# Tuning a helical minibinder against a single-stranded DNA-binding protein

The target was a single-stranded DNA-binding protein from Actinomycetes: MYETFTTVIGTVVTEPRRRTTSTGEEVISFRVASTSRRLDRERQHWTDGPTLYLTVSCWRRLLTGVGAAIAKGRPIIAHGQIKTNEFQAADGSRRSDLEMTANSIGLDLSRCVVAYRGTPAQDKPADQAEKAVPESDSADTGTIVEEQRPPAAA

The starting design was a 91-residue minibinder: DDDDDDDVENELRFLATLYGDENLDAEPDRAYVREERRAFREAAAEILEMIDAAEENGNGRRARRFRRRLRRDQEWFEELFDELEAAARAR

The predicted pose of the binder on its target:
Amino acid sequence: MYETFTTVIGTVVTEPRRRTTSTGEEVISFRVASTSRRLDRERQHWTDGPTLYLTVSCWRRLLTGVGAAIAKGRPIIAHGQIKTNEFQAADGSRRSDLEMTANSIGLDLSRCVVAYRGTPAQDKPADQAEKAVPESDSADTGTIVEEQRPPAAA
Amino acid sequence: DDDDDDDVENELRFLATLYGDENLDAEPDRAYVREERRAFREAAAEILEMIDAAEENGNGRRARRFRRRLRRDQEWFEELFDELEAAARAR
Repeated sequence: MYETFTTVIGTVVTEPRRRTTSTGEEVISFRVASTSRRLDRERQHWTDGPTLYLTVSCWRRLLTGVGAAIAKGRPIIAHGQIKTNEFQAADGSRRSDLEMTANSIGLDLSRCVVAYRGTPAQDKPADQAEKAVPESDSADTGTIVEEQRPPAAA
Repeated sequence: DDDDDDDVENELRFLATLYGDENLDAEPDRAYVREERRAFREAAAEILEMIDAAEENGNGRRARRFRRRLRRDQEWFEELFDELEAAARAR
């Protein structure tokens, strides 16, 4: 088995784009930059090191949460399968890009403050088809958090 | 200044990745191609607005390079969309 799975911690650097495949499946994609840190020993402070870029694609059950929480500038943790994606650019050159099919996406809580809103509500307007039993007896608590632009890399 | 240029570069690279010829459905129907073309044009227009904003911040030489790159990409992808539409029509 030769699939490669990894976790990337970084910042969303493009506006997420929602697209629909020819078979009707939706996908949200965005570019992530993960910049390493290195200590500048001469000046005794941290500076930016190399940056890893990849395109992250999110499908199916990720769509609702990613659509609600992920935007350019936000700090994220992404886990999924990676591969090299090769394509021809408009200038005729062959290019390659790292692509991740995400299994899990989260906001990086070391770099932001959020409140949990609970499980997503049904997207149907006022439909109470399953009103008989409250299946959501699990505690779900949330506090509205300040929406803010994520700071530049820490 | 540099952040504005990084934003434009990131968006241009993302656009090229999303709509690279191996990244589109190889056997699309015409409705799919029409929607992808519309979405591409919307993205390109947004990138052009970002380039214009970066130029107002005093980076005119880089703004001209970005515009030239965007136009080249637009011409390339419009031709690709035309080819895909023709192929979908032939099926």

The site lay mostly on target strands, where arginines R17, R19 and R31 sat among small polar residues such as T14, T21 and S29. The binder met it with three helices and the loop after helix 1. All structures and binding effects here, however plausible, were computed rather than measured. Each mutant was compared with the baseline, the best design up to that point.

## The patches around target S22 and F87

Y32W/W76Y was predicted to improve binding. In binder helix 2, W32 kept the tyrosine's packing on target T21 and S22 and added hydrogen bonds to the backbone of T20 and T21, presumably through its indole NH. In helix 3, Y76 rested on target A90 as tryptophan had. Binder R69 also no longer sat near the like-charged target R95. Neither change was isolated, and both entered the baseline.

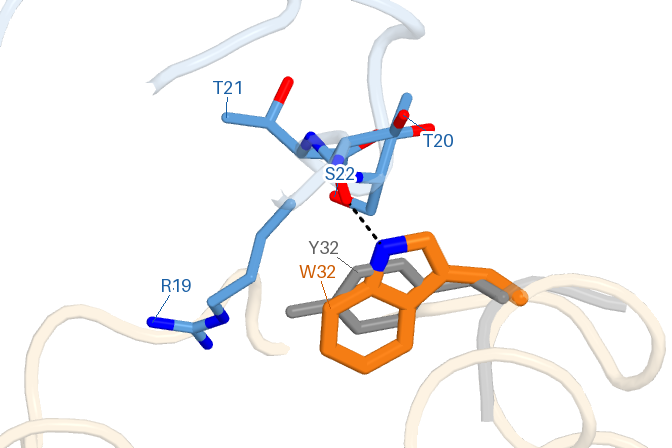
Y32W beside target R19, T20, T21 and S22, with the old side chain gray, the new one orange and target residues blue. Dashes in these pictures mark polar contacts in a single prediction; only those that persist from model to model count as bonds in the text.

Predicted binding was stronger again with T17I/G20N. Binder T17, in helix 1, had only grazed the target, whereas isoleucine packed against target F87 and D97. In the following loop, N20 also settled against F87, which glycine had scarcely reached. Covering that aromatic ring more fully probably helped, and both changes were carried forward.

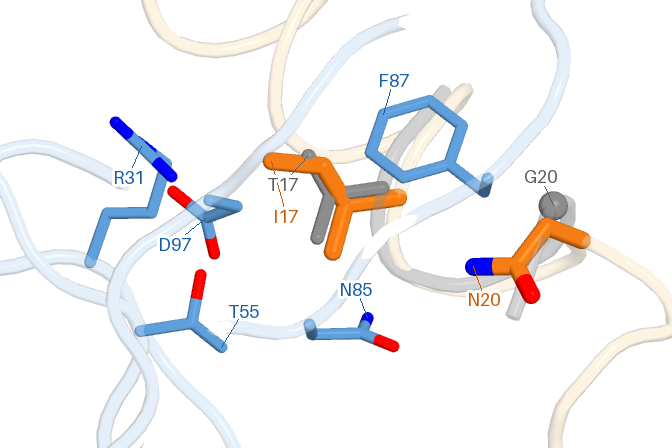
T17I/G20N with target R31, T55, N85, F87 and D97.

## Along the target's strands and out to A90

F14Y/E36I was predicted to be severely damaging. Binder F14, in helix 1, had nestled among target T14, R17, S29, F30 and R31, while E36, in helix 2, had formed a salt bridge with target R19. The mutant had no reliable binding arrangement, so the added hydroxyl and the lost charge both remained suspects.

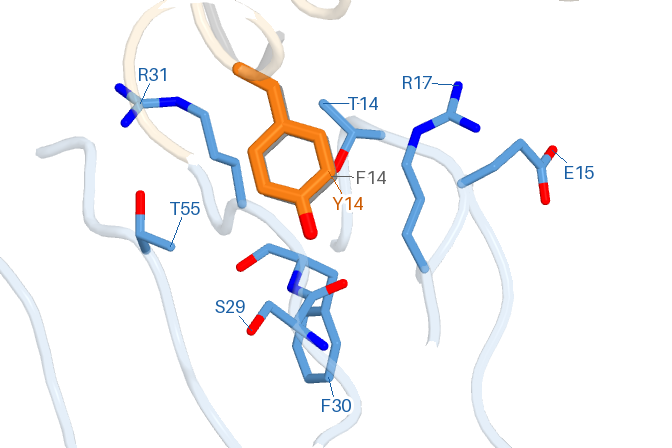
F14Y among target T14, R17, S29, F30 and R31.

D25R/E36Y ranked far lower and could not be placed on the target with confidence. The binder's loop residue D25 had only brushed target S22 and T23. Tyrosine at 36 could not replace the salt bridge to target R19, and together the changes made the binder more positive beside an arginine-rich surface, a likely liability.

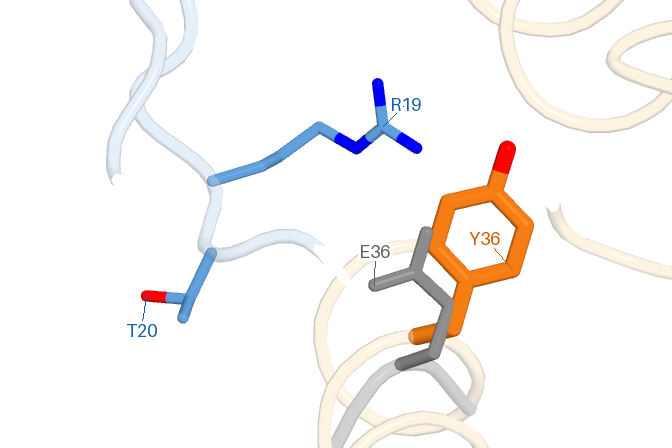
E36Y near target R19 and T20, overlaid on the baseline's pose.

I17Y/N20L was computed to be strongly unfavorable. Binder Y17 reached further than isoleucine, adding target T55, N85 and E99 to its neighbors and hydrogen bonding to N85 and E99, while L20 stayed on target F87. Binder E11 gained a salt bridge to target R17, but binder F14 lost its packing on target R31. The bulky ring may have disturbed the fit nearby; extra contacts did not guarantee a better design.

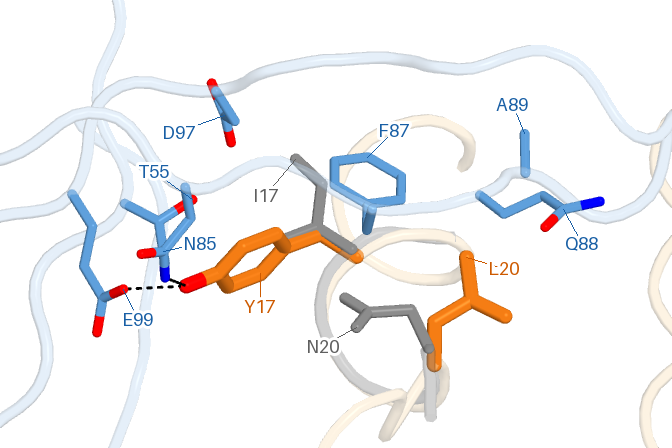
I17Y/N20L with target T55, N85, F87, D97 and E99.

R72E/Y76R was predicted to impair binding greatly. In helix 3, binder R72 had lain against target A90 and D91, and Y76 against A90. No dependable pose emerged. Placing an acid near target D91 or trading an aromatic face for a flexible cation could each have been costly.

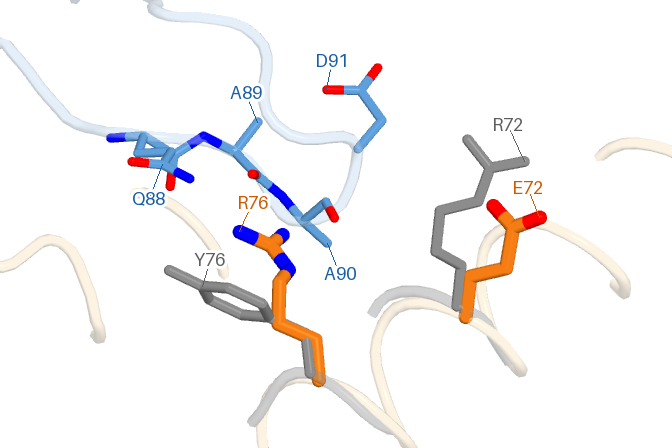
R72E/Y76R near target Q88, A89, A90 and D91, overlaid on the baseline's pose.

## Binder helix 1 and the adjoining loop

N10Q/N20R ranked lower. The longer Q10, in helix 1, kept asparagine's contact with target V13, reached Y53 and hydrogen bonded to R31. Binder R20 remained on target F87 and added a hydrogen bond to N85. These apparent gains did not explain the decline.

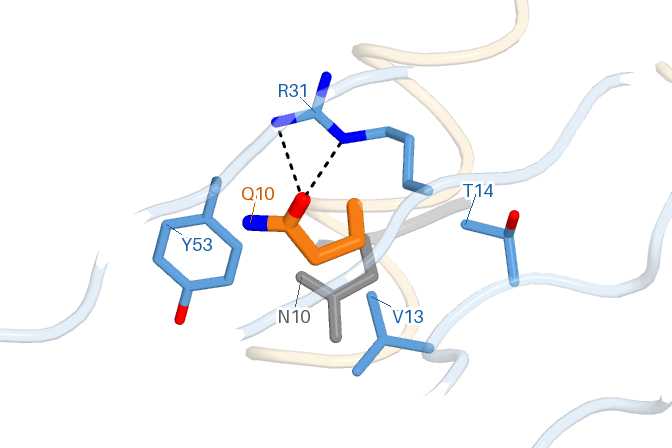
N10Q with target V13, T14, R31 and Y53.

With D7L/E46R, predicted binding was much weaker. Binder D7, in helix 1, had paired with target K72, and E46, in helix 2, with target R17. Leucine hardly reached K72, and the new arginine made no lasting contact. Binder E11 took over the salt bridge to K72, apparently too little to offset the loss of these acids.

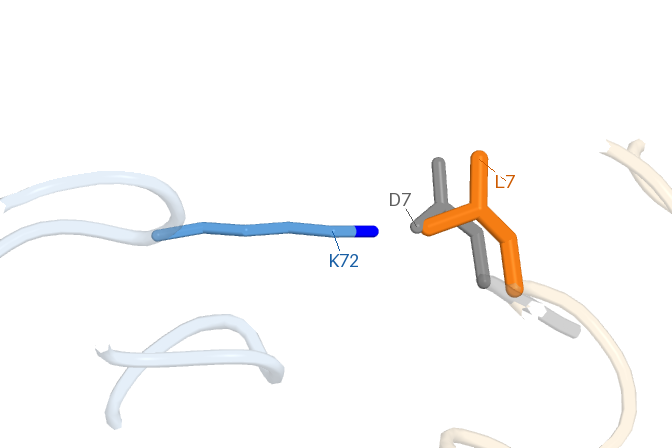
D7L beside target K72.

L18D/N20V was computed to be highly unfavorable, leaving the binder's position uncertain. Binder L18, in helix 1, had packed against target R17 and R19, its backbone hydrogen bonding to R19, and N20 had lain on target F87. Aspartate might seem a natural partner for arginines, but their long side chains also offer nonpolar surface that leucine can cover. Valine in the loop may have contributed too.

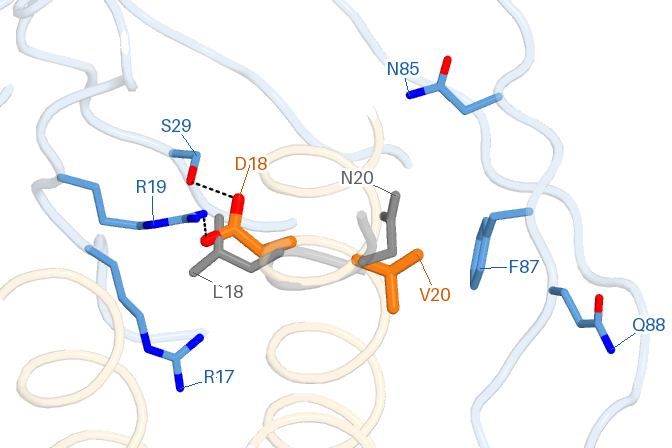
L18D/N20V with target R17, R19, S29, N85 and F87.

I17M/E22V was predicted to impair binding. Binder M17 touched target F87 and D97 as isoleucine had, and V22 in the loop stayed on F87 as glutamate had. The contacts offered no clear cause, although methionine's flexibility or the loss of negative charge might have mattered.

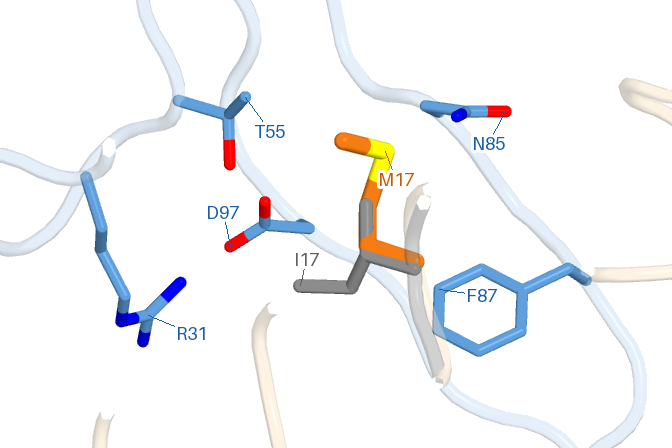
I17M with target R31, T55, N85, F87 and D97.

E11L/Y19A ranked far below the baseline and yielded no trustworthy pose. In helix 1, binder E11 had packed on target T14 and hydrogen bonded to the backbone of E15, which a leucine side chain cannot do. Binder Y19 had only skimmed target R19, though its ring may have supported the binder's own fold.

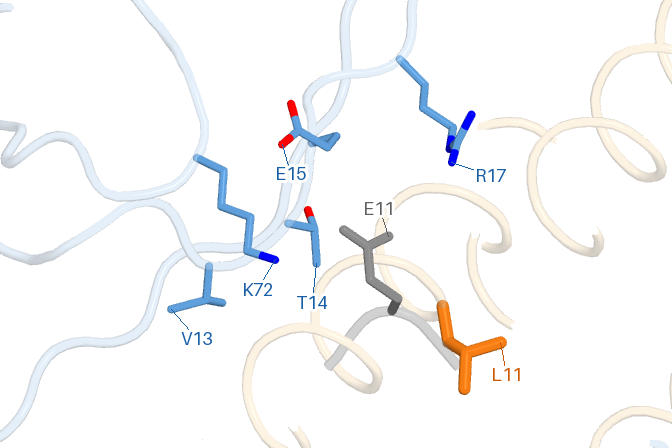
E11L near target V13, T14, E15, R17 and K72, overlaid on the baseline's pose.

## Around the target's arginines

R13I/P28I was predicted to be very damaging. Binder R13, in helix 1, had made no persistent contact, whereas isoleucine packed on target R31. In the loop, I28 lost proline's faint touch on target S22, while binder Y76 gained a hydrogen bond to the backbone of target Q88. The contacts did not account for so large a drop; losing proline may have loosened the loop.

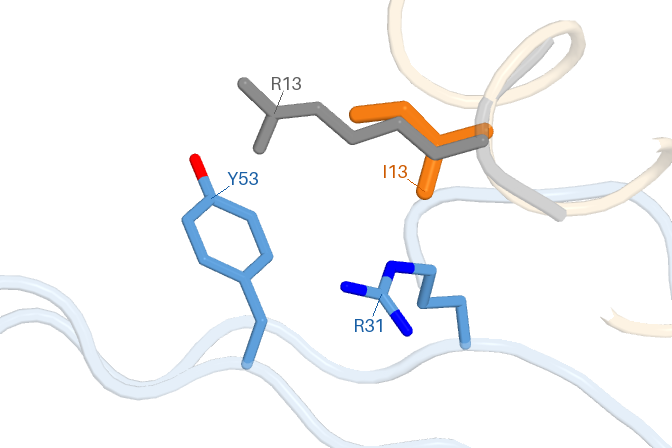
R13I beside target R31 and Y53.

Predicted binding was weaker for R13A/E36N. Binder A13 only grazed target R31. Neutral N36 gave up the salt bridge to target R19, and the backbone hydrogen bond from binder L18 to R19 vanished too. Every mutant that replaced E36 had ranked lower, suggesting that its charge mattered, though it was never changed alone.

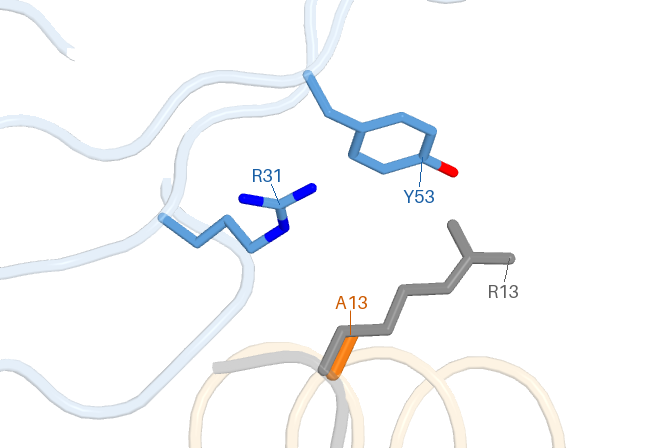
R13A beside target R31 and Y53.

E22R/W32M was computed to be unfavorable. Binder R22 left target F87 and lay against the like-charged target R19, while binder D21 came near the similarly acidic target E99. M32 still packed on target T21 and S22 but lacked tryptophan's hydrogen bonds to the backbone. Charge repulsion and lost hydrogen bonding were both plausible causes.

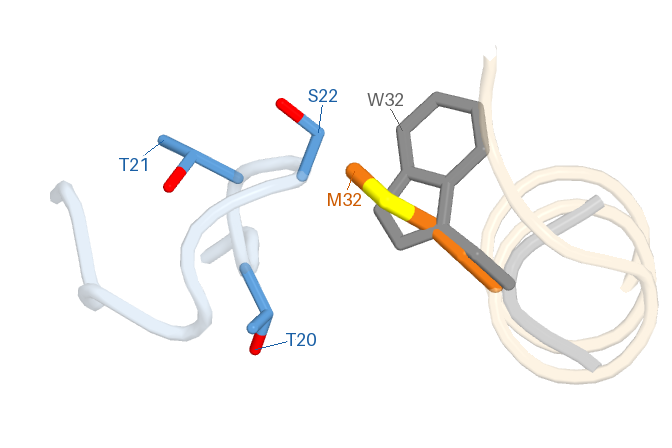
W32M with target T20, T21 and S22.

F14Y/D73E ranked much lower. Binder Y14 hydrogen bonded to the backbone of target S29 and F30 but no longer packed on R31. In helix 3, E73 was as marginal to target A90 as aspartate had been, and binder E22 and Y76 gained hydrogen bonds to the backbone of target Q88. Since both F14Y mutants had fared badly, the pocket probably suited an unadorned phenyl ring.

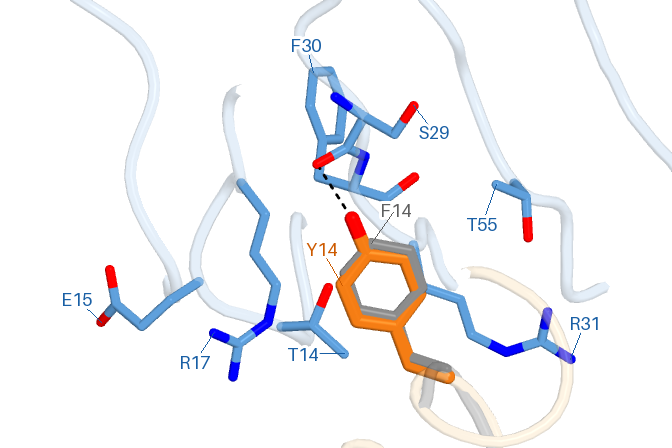
F14Y among target T14, R17, S29, F30 and R31.

D21K/A43Q was predicted to be advantageous. In helix 2, Q43 packed against target R17, which alanine had hardly reached. Binder position 21, in the loop, made no stable contact as either residue, and binder R72 lost its packing on target A90. Fuller coverage of R17 was the visible gain, but a charge effect from lysine could not be excluded. Both changes joined the baseline.

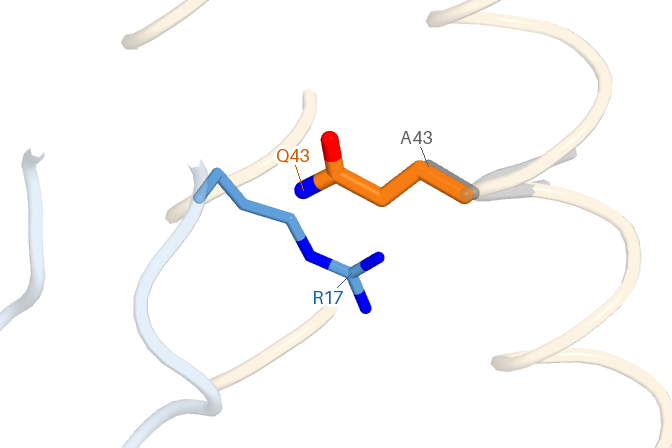
A43Q beside target R17.

E11K/F14R was predicted to impair binding severely, and no credible pose was found. The changes removed the binder glutamate that bonded to the backbone of target E15 and the ring lodged between target R17 and R31. Positive side chains in their place were probably repelled by this basic surface.

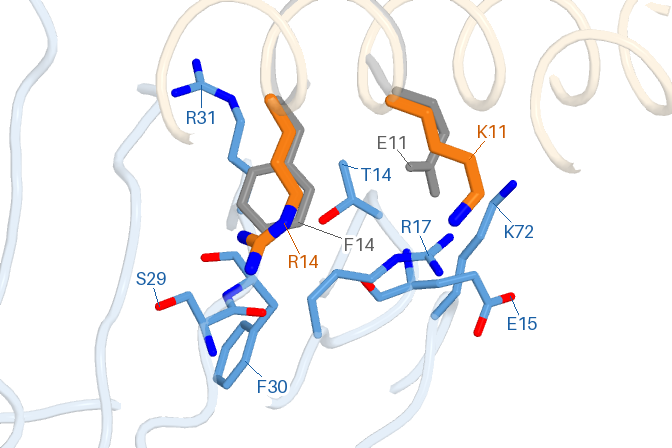
E11K/F14R near target T14, E15, R17, R31 and K72, overlaid on the baseline's pose.

## The whole interface

The best design carried T17I/G20N/D21K/Y32W/A43Q/W76Y and ranked far above the start, with a confidently predicted interface: DDDDDDDVENELRFLAILYNKENLDAEPDRAWVREERRAFREQAAEILEMIDAAEENGNGRRARRFRRRLRRDQEYFEELFDELEAAARAR

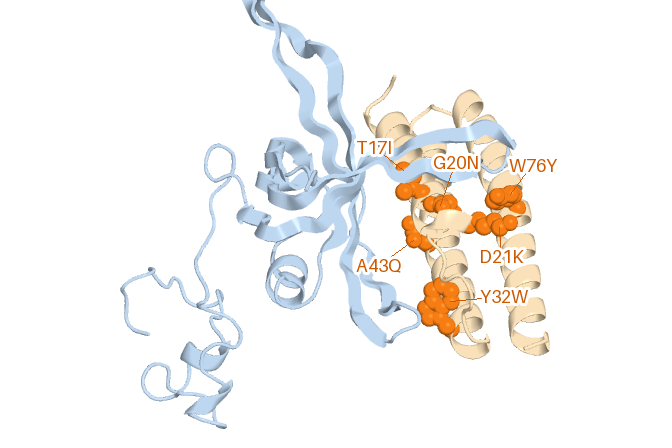
The final complex, with the target pale blue, the binder pale orange and side chains that differ from the start as orange spheres.

The predictions favored a nonpolar core on binder helix 1: phenylalanine at 14 between target R17 and R31, leucine at 18 against R17 and R19, and isoleucine at 17 on R31, F87 and D97. Around it they favored binder glutamates, with E36 paired to target R19, E46 to R17, E11 to the backbone of E15, and E22, in the final model, to R94. Binder W32 supplied both packing and a backbone hydrogen bond at target T20 to S22, while binder N20, Q43 and Y76 covered target F87, R17 and A90, respectively.

Because changes came in pairs, these preferences remained inferences. The predictions argued against removing the acids that faced basic target residues, putting positive charge beside the target's arginines, placing charge at binder 14 or 18, and enlarging 14 or 17 to tyrosine, even when that added hydrogen bonds.